# Mutating a nanobody against a Novosphingobium response regulator

The target was a Novosphingobium response regulator with a CheY-like receiver domain and a winged-helix DNA-binding domain; the sequence used may cover only one domain.

Target sequence: MTATCPHCSKDISEDAAIERGPWWLHPAGAFLHGDPQPISRQQARVLYAVARANGEPITHHDIPGCGEGTLAHHLRMIRKALGERYPVSTLRGRGFVWAPC

Starting nanobody (VHH): EVQLQASGGGLVQPGGSLRLSCAASGITDGFDFMSWYRQAPGKQREVVATIALDGSTNYQDSVEGRFTISRDMAKNTVYLQMNSLKPEDTAVYFCNAWRNSYGLRPYWGQGTQVTVSS

Predicted starting complex, target first:
């Protein structure tokens, strides 16, 4: 089911931002406790994909245009940017999962 | 260069309403997010509400249900409708536009004073 914003007539359906605890995640950016996090648009896309999977592990196959080495690189940069706020865990042999500590 | 002008502040009694406006100029492709922040005397600046280009919104817990962020894409303007105002809402309110594209950073403009007092 699709909802449309009455002011802009844009599709605001289920591809819109999602909440995961104190996180608000959007394909263009991520927010923690409402504060924008210092990650790039591509990093936000990756983080959003992990969060969207709702606890299921993802791999590079789940992100369009993202190779295995590219996914690992993005996650490494996201970890560097977020430090202790980093909300992704690695499940050996399975992929990456939303698991904030 | 991006410029932001916030307006609509004023003095209002508890339970009253105000509507803030923030017009953005210098953004040729629009913004990815626009946020309202506030800063009370002696406190750190805090986010109040954020709206994304696709209309998604997020609110600070203390204002959810009372404040509504909205936008007019044609005017590059964002609004904050503030209802059921409380003395603890007293602050200078700022708008910020954020475009998560290569080489751009958040922009801050002048604030507008909101005072809620009997």

The site centred on the target's strand residues Trp24, His26, Gly29 and Phe31, with nearby loops and the helical Arg41. Numbering runs sequentially along each chain, not by an antibody scheme.

Nothing was measured in a laboratory: all structures and outcomes were computed. Each round mutated the template, the best design so far, and mutations were carried forward only when the variant outperformed it.

## 1. Positions 32, 50 and 56

The first round put glycine in place of Asp32, serine in place of Thr50 and asparagine in place of Ser56. Asp32 had formed a salt bridge with target Arg41, Thr50 had touched target Trp24 and Phe31, and Ser56 had hydrogen-bonded to the target's Ala17 backbone.

With these mutations, the nanobody was predicted to bind far worse. No reliable pose emerged; losing the charge pair may have contributed.

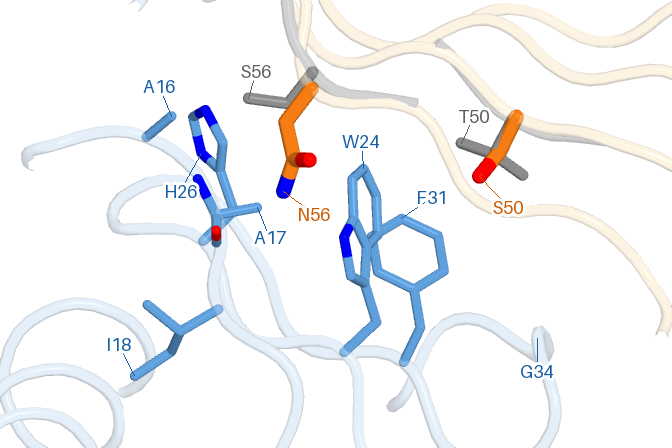
Asparagine in place of Ser56 and serine in place of Thr50, overlaid on the template pose near target Ala17, Trp24 and Phe31 (old side chains gray, new orange, target blue). These views use one predicted model apiece and draw its polar contacts as dashes; the discussion ignores those that don't recur across predictions.

## 2. Positions 52, 56 and 57

CDR2 received aspartate in place of Ala52, histidine in place of Ser56 and valine in place of Thr57. Ala52 had rested on target His26 and Ser56 on target Trp24, which Thr57 only grazed.

The predicted outcome, relative to the template, was a large loss. Placement became uncertain, perhaps because larger side chains crowded this patch.

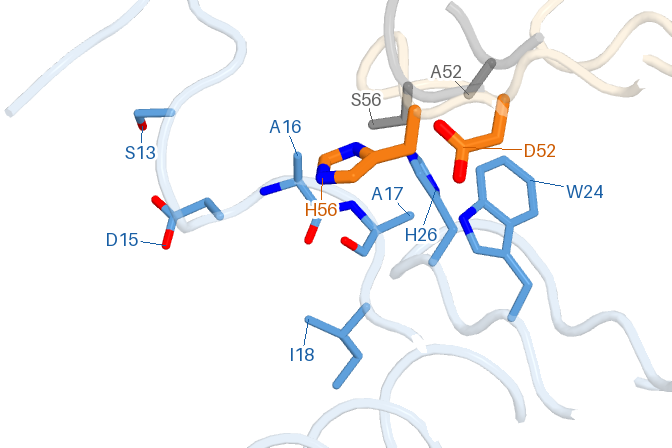
Histidine in place of Ser56 and aspartate in place of Ala52, overlaid near target Ala17, Trp24 and His26.

## 3. Positions 57, 98 and 100

This variant carried alanine in place of Thr57, tyrosine in place of Trp98 and lysine in place of Asn100. In CDR3, Trp98 had contacted target Phe31, and Asn100 had hydrogen-bonded to target Ala28 and Arg41.

Once introduced, the mutations severely impaired predicted binding. The arrangement was unresolved; target Arg41 may have repelled the lysine.

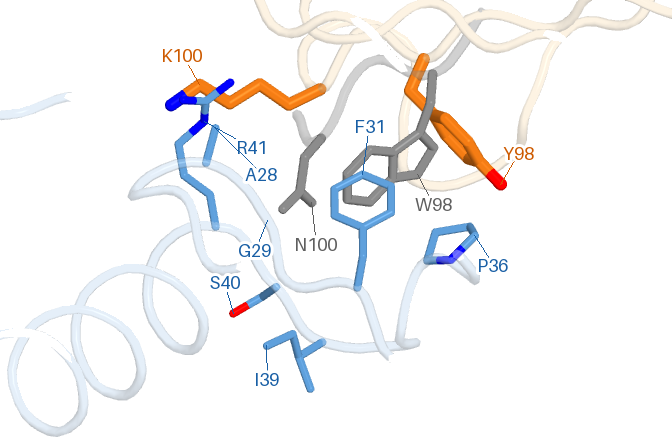
Lysine in place of Asn100 and tyrosine in place of Trp98, overlaid near target Phe31 and Arg41.

## 4. Positions 54, 58 and 100

The mutations were tyrosine in place of Asp54 and phenylalanine in place of both Asn58 and Asn100. Asp54 had hydrogen-bonded to target His26, while the asparagines lay against target Trp24 and Arg41, respectively.

Against the target, this form performed far worse than the template in prediction. It lacked a dependable pose, possibly because bulky rings displaced compact hydrogen-bonding groups.

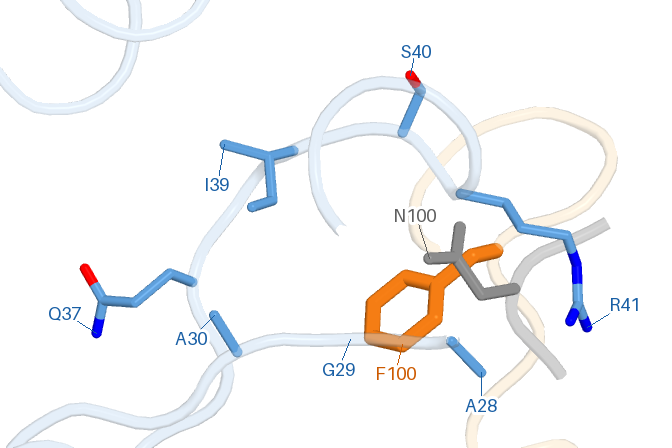
Phenylalanine in place of Asn100, overlaid near target Ala28 and Arg41.

## 5. Positions 33, 54 and 55

This round placed leucine in place of both Phe33 and Gly55, and serine in place of Asp54. Phe33, in CDR1, had nestled among target Trp24, His26, Ala28, Gly29 and Phe31. Asp54 had engaged target His26, and Gly55 had no regular partner.

Following these mutations, the complex showed greatly impaired predicted binding. Its geometry was uncertain; leucine probably could not cover the aromatic patch as a ring did.

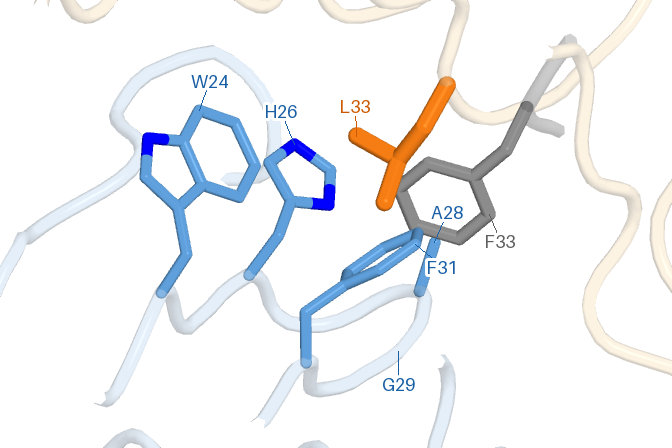
Leucine in place of Phe33, near target Trp24, His26 and Phe31.

## 6. Positions 32, 50 and 56

Next came tyrosine in place of Asp32, valine in place of Thr50 and isoleucine in place of Ser56, replacing polar neighbours of target Arg41, Phe31 and Ala17, respectively.

With these present, the nanobody was expected to bind far worse. It could not be placed reliably, plausibly reflecting the lost negative charge and serine hydroxyl.

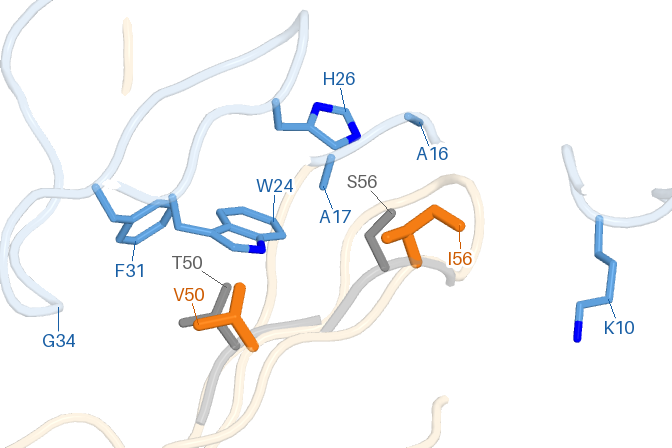
Isoleucine in place of Ser56 and valine in place of Thr50, near target Ala17, Trp24 and Phe31.

## 7. Positions 56 and 58

CDR2 received threonine in place of Ser56 and serine in place of Asn58. Both originals had touched target Trp24.

The computed outcome against the template was a loss. Ser58 still touched target Trp24, but Thr56 lay against target Ala17 and His26 without the backbone hydrogen bond. Binder Tyr37 gained a hydrogen bond to target Gly34, while binder Asp32 and Thr50 lost some packing, suggesting an unfavorable shift in fit.

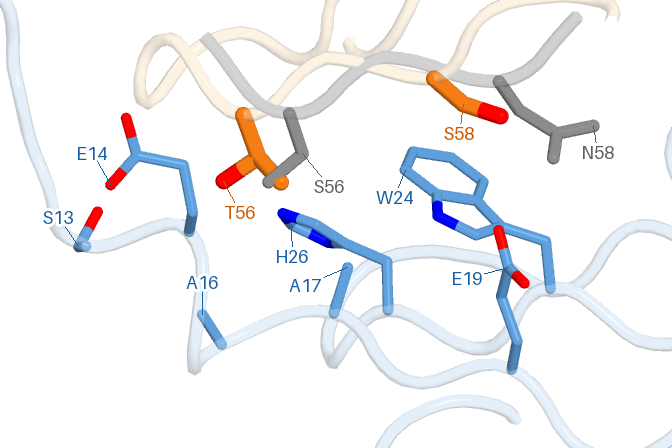
Threonine in place of Ser56 and serine in place of Asn58, near target Ala17, Trp24 and His26.

## 8. Positions 32 and 50

Threonine in place of Asp32 and asparagine in place of Thr50 altered the partners of target Arg41 and Phe31, respectively.

When introduced, the pair sharply weakened predicted binding. No trustworthy pose remained, perhaps because neutral threonine could not sustain the salt bridge.

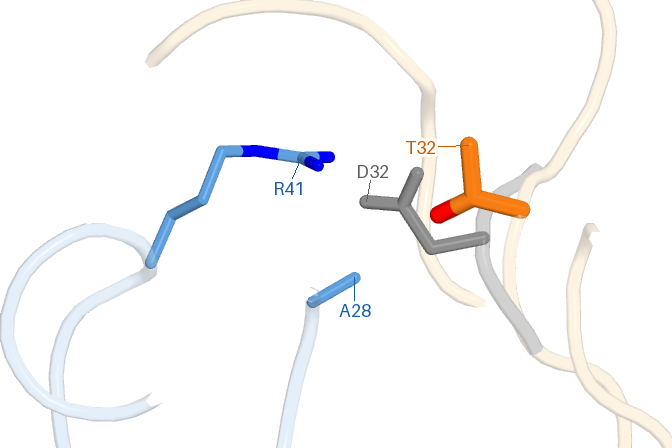
Threonine in place of Asp32, overlaid near target Ala28 and Arg41.

## 9. Positions 32, 54 and 100

This variant had glutamine in place of Asp32, glycine in place of Asp54 and serine in place of Asn100. The originals had made polar contacts with target Arg41, His26 and Ala28, respectively.

This form was predicted to perform far below the template. Its placement was unclear, and the removal of any of those polar groups could have contributed.

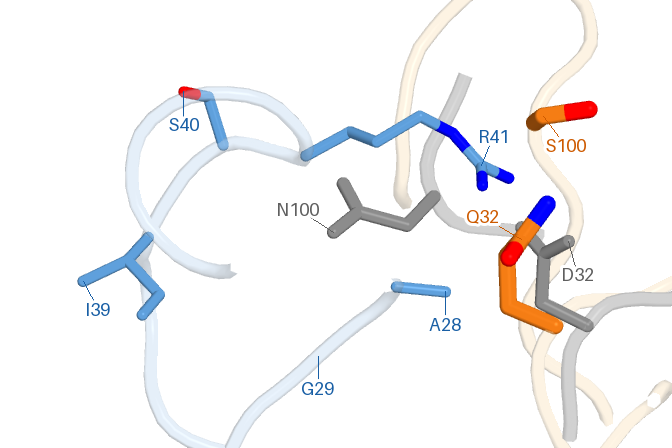
Serine in place of Asn100 and glutamine in place of Asp32, overlaid near target Ala28 and Arg41.

## 10. Positions 98 and 100

CDR3 received phenylalanine in place of Trp98, which had touched target Phe31, and aspartate in place of Asn100, which had bonded to target Ala28 and Arg41.

Afterwards, the complex showed impaired modelled binding. Phe98 met target Pro36, and Asp100 held no lasting contact, although binder Arg99 and Tyr102 gained backbone hydrogen bonds. Aspartate lacks asparagine's amide donor, which the target's Ala28 backbone probably required.

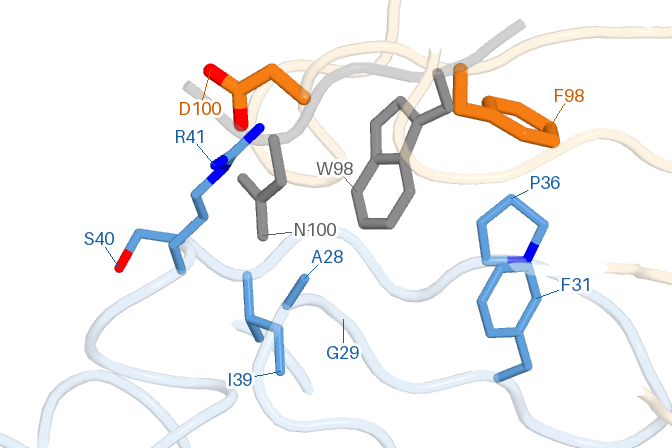
Aspartate in place of Asn100 and phenylalanine in place of Trp98, near target Ala28, Pro36 and Arg41.

## 11. Positions 33 and 100

Valine in place of Phe33 and methionine in place of Asn100 changed the residues facing the target's aromatic patch and Arg41.

With both present, the nanobody was predicted to bind much more weakly. No clear pose formed, consistent with losing a broad ring and a hydrogen-bonding amide.

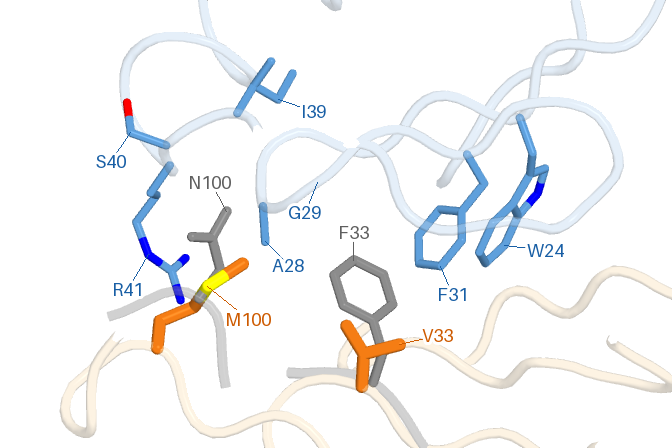
Methionine in place of Asn100 and valine in place of Phe33, overlaid near target Trp24, Phe31 and Arg41.

## 12. Positions 32 and 58

The round combined phenylalanine in place of Asp32, the partner of target Arg41, with valine in place of Asn58, beside target Trp24.

The predicted result was a heavy loss relative to the template. Contacts could not be assigned, but the missing salt bridge was again a plausible cause.

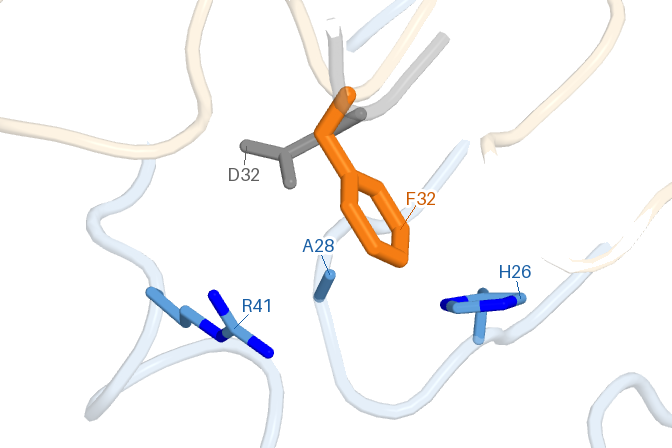
Phenylalanine in place of Asp32, near target His26, Ala28 and Arg41.

## 13. Positions 58, 101 and 106

The mutations were tyrosine in place of Asn58, glycine in place of Ser101 and histidine in place of Pro106. Only Asn58 had made consistent contact, with target Trp24.

Together they improved predicted binding, and the variant became the template. Tyr58 lay against target Trp24 and Gly34, and His106 reached target Pro36. Binder Thr57 gained a backbone hydrogen bond to target Trp24, while binder Ser56 and Leu104 packed against target Ala17 and Pro38, respectively. The broader interface probably helped, though no mutation was isolated.

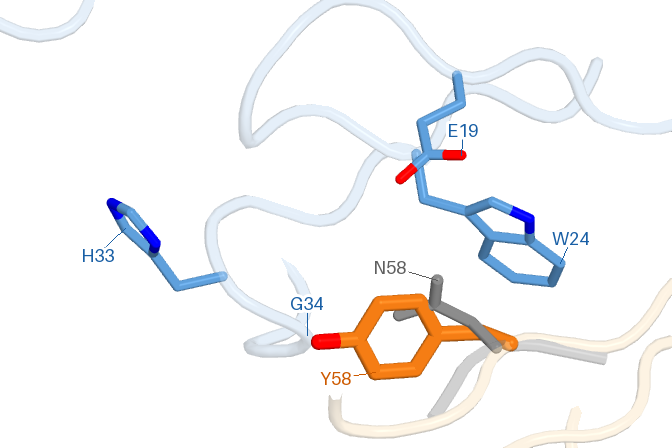
Tyrosine in place of Asn58, near target Trp24 and Gly34.

## 14. Positions 52 and 58

CDR2 received valine in place of Ala52, beside target His26, and glutamine in place of Tyr58, beside target Trp24 and Gly34.

This form fared far worse than the new template in prediction. Its pose was unreliable; crowding by valine or loss of the ring could have been responsible.

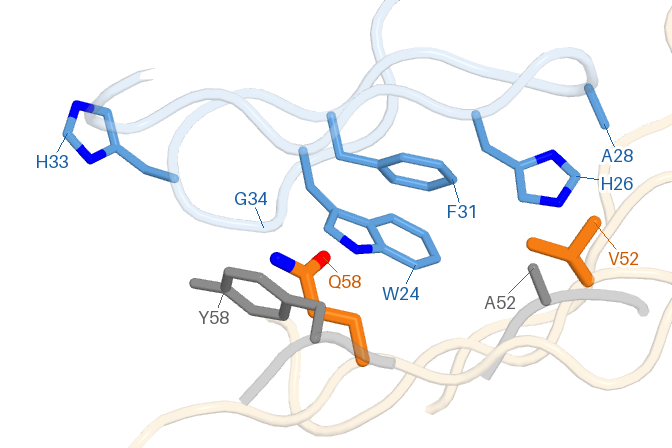
Glutamine in place of Tyr58 and valine in place of Ala52, near target Trp24, His26 and Gly34.

## 15. Positions 50 and 100

This variant carried leucine in place of Thr50, which had touched target Trp24, and alanine in place of Asn100, which by then hydrogen-bonded to target Ala28, Ile39 and Arg41.

Following the mutations, predicted binding fell steeply. Leu50 contacted target Trp24 and Phe31, Ala100 merely touched target Arg41, and binder Asp32 and Ser56 lost some packing. Hydrophobic contact apparently could not replace the hydrogen bonds.

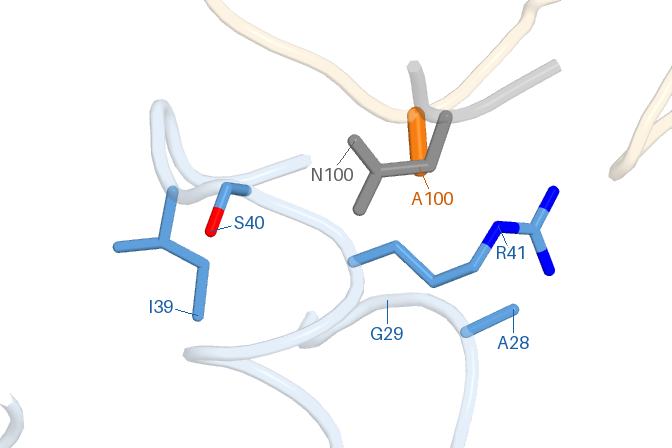
Alanine in place of Asn100, near target Ala28, Ile39 and Arg41.

## 16. Positions 54 and 58

Histidine in place of Asp54 and aspartate in place of Tyr58 changed the partners of target His26 and Trp24, respectively.

With this pair, the nanobody was expected to bind far worse. No credible pose emerged; a small charged group may have suited the target's tryptophan poorly.

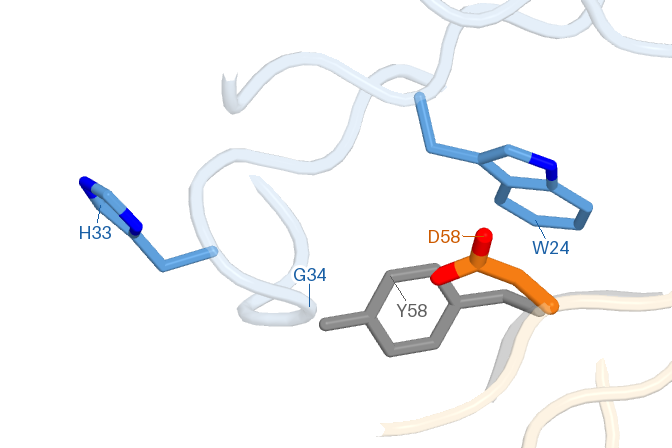
Aspartate in place of Tyr58, overlaid near target Trp24 and Gly34.

## 17. Positions 103 and 104

CDR3 received tyrosine in place of Gly103, which had no stable contact, and isoleucine in place of Leu104, which had touched target Pro38.

The predicted outcome was a gain, and both mutations entered the template. Tyr103 found no consistent partner and Ile104 only brushed target Ile39, so the contacts did not explain the result.

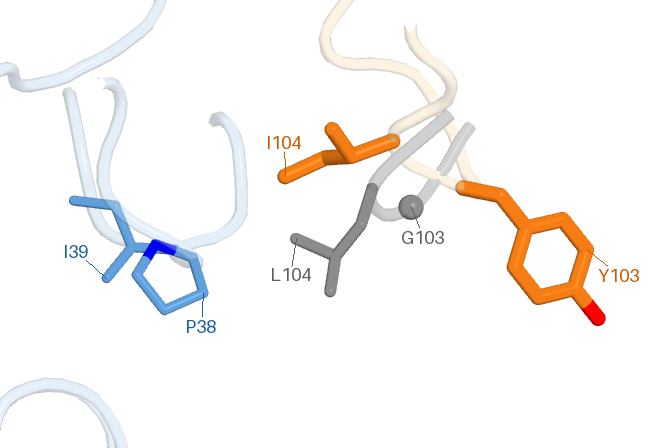
Isoleucine in place of Leu104 and tyrosine in place of Gly103, with target Pro38 and Ile39.

## 18. Positions 30 and 98

This round put leucine in place of both Gly30, which had no regular partner, and Trp98, which by then touched target Phe31 and Pro36.

When introduced, the mutations improved predicted binding and were kept. Leu98 retained contact with target Pro36, while Leu30 remained unengaged. Binder Gly101 gained a backbone-to-backbone hydrogen bond with target Arg41, and binder Asp54 lost packing against target His26. A smaller residue at 98 may have let CDR3 settle closer, although it was not tested alone.

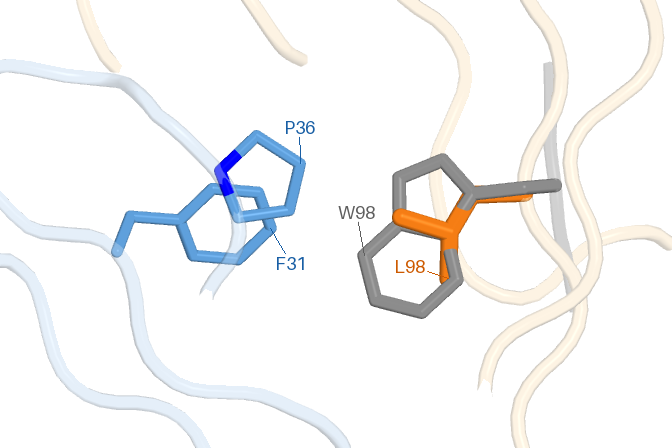
Leucine in place of Trp98, with target Phe31 and Pro36.

## What the predictions favored

The round 18 design was the best overall, with far better predicted binding than the start. It carried the new residues Leu30, Tyr58, Leu98, Gly101, Tyr103, Ile104 and His106.

Final sequence: EVQLQASGGGLVQPGGSLRLSCAASGITDLFDFMSWYRQAPGKQREVVATIALDGSTYYQDSVEGRFTISRDMAKNTVYLQMNSLKPEDTAVYFCNALRNGYYIRHYWGQGTQVTVSS

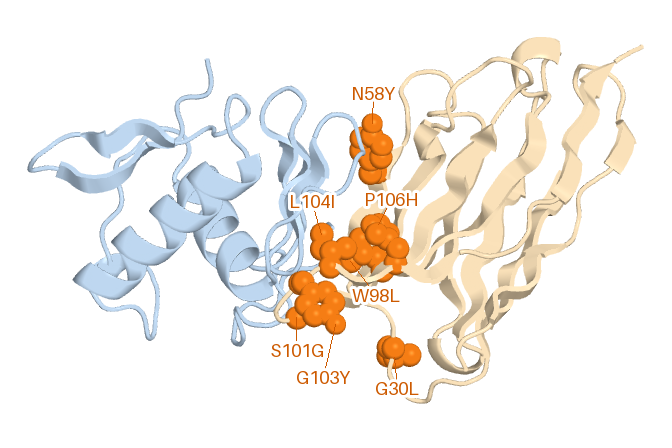
The final complex, with the target pale blue, the binder pale orange and side chains that differ from the start as orange spheres.

The predictions favored aromatic packing surrounded by short polar side chains. Binder Phe33 covered the target's Trp24, His26 and Phe31 patch, and binder Tyr58 extended that coverage to target Gly34. The preferred polar partners were Asp32 for target Arg41, Asp54 for target His26, Ser56 for the target's Ala17 backbone, and the Asn100 amide for the target's Ala28 and Ile39 backbones. Compact binder residues Thr50 and Ala52 fitted against the target's rings.

Every variant that altered binder position 32, 33, 50, 52, 54, 56 or 100 fared worse, although mutations always came in groups, so individual requirements remained inferences. The predictions argued against removing the salt bridge, giving up the amide at 100 or the rings at 33 and 58, and enlarging residues 50, 52 or 56. Room for change lay mainly in CDR3 around a retained Asn100, where position 98 needed no aromatic ring.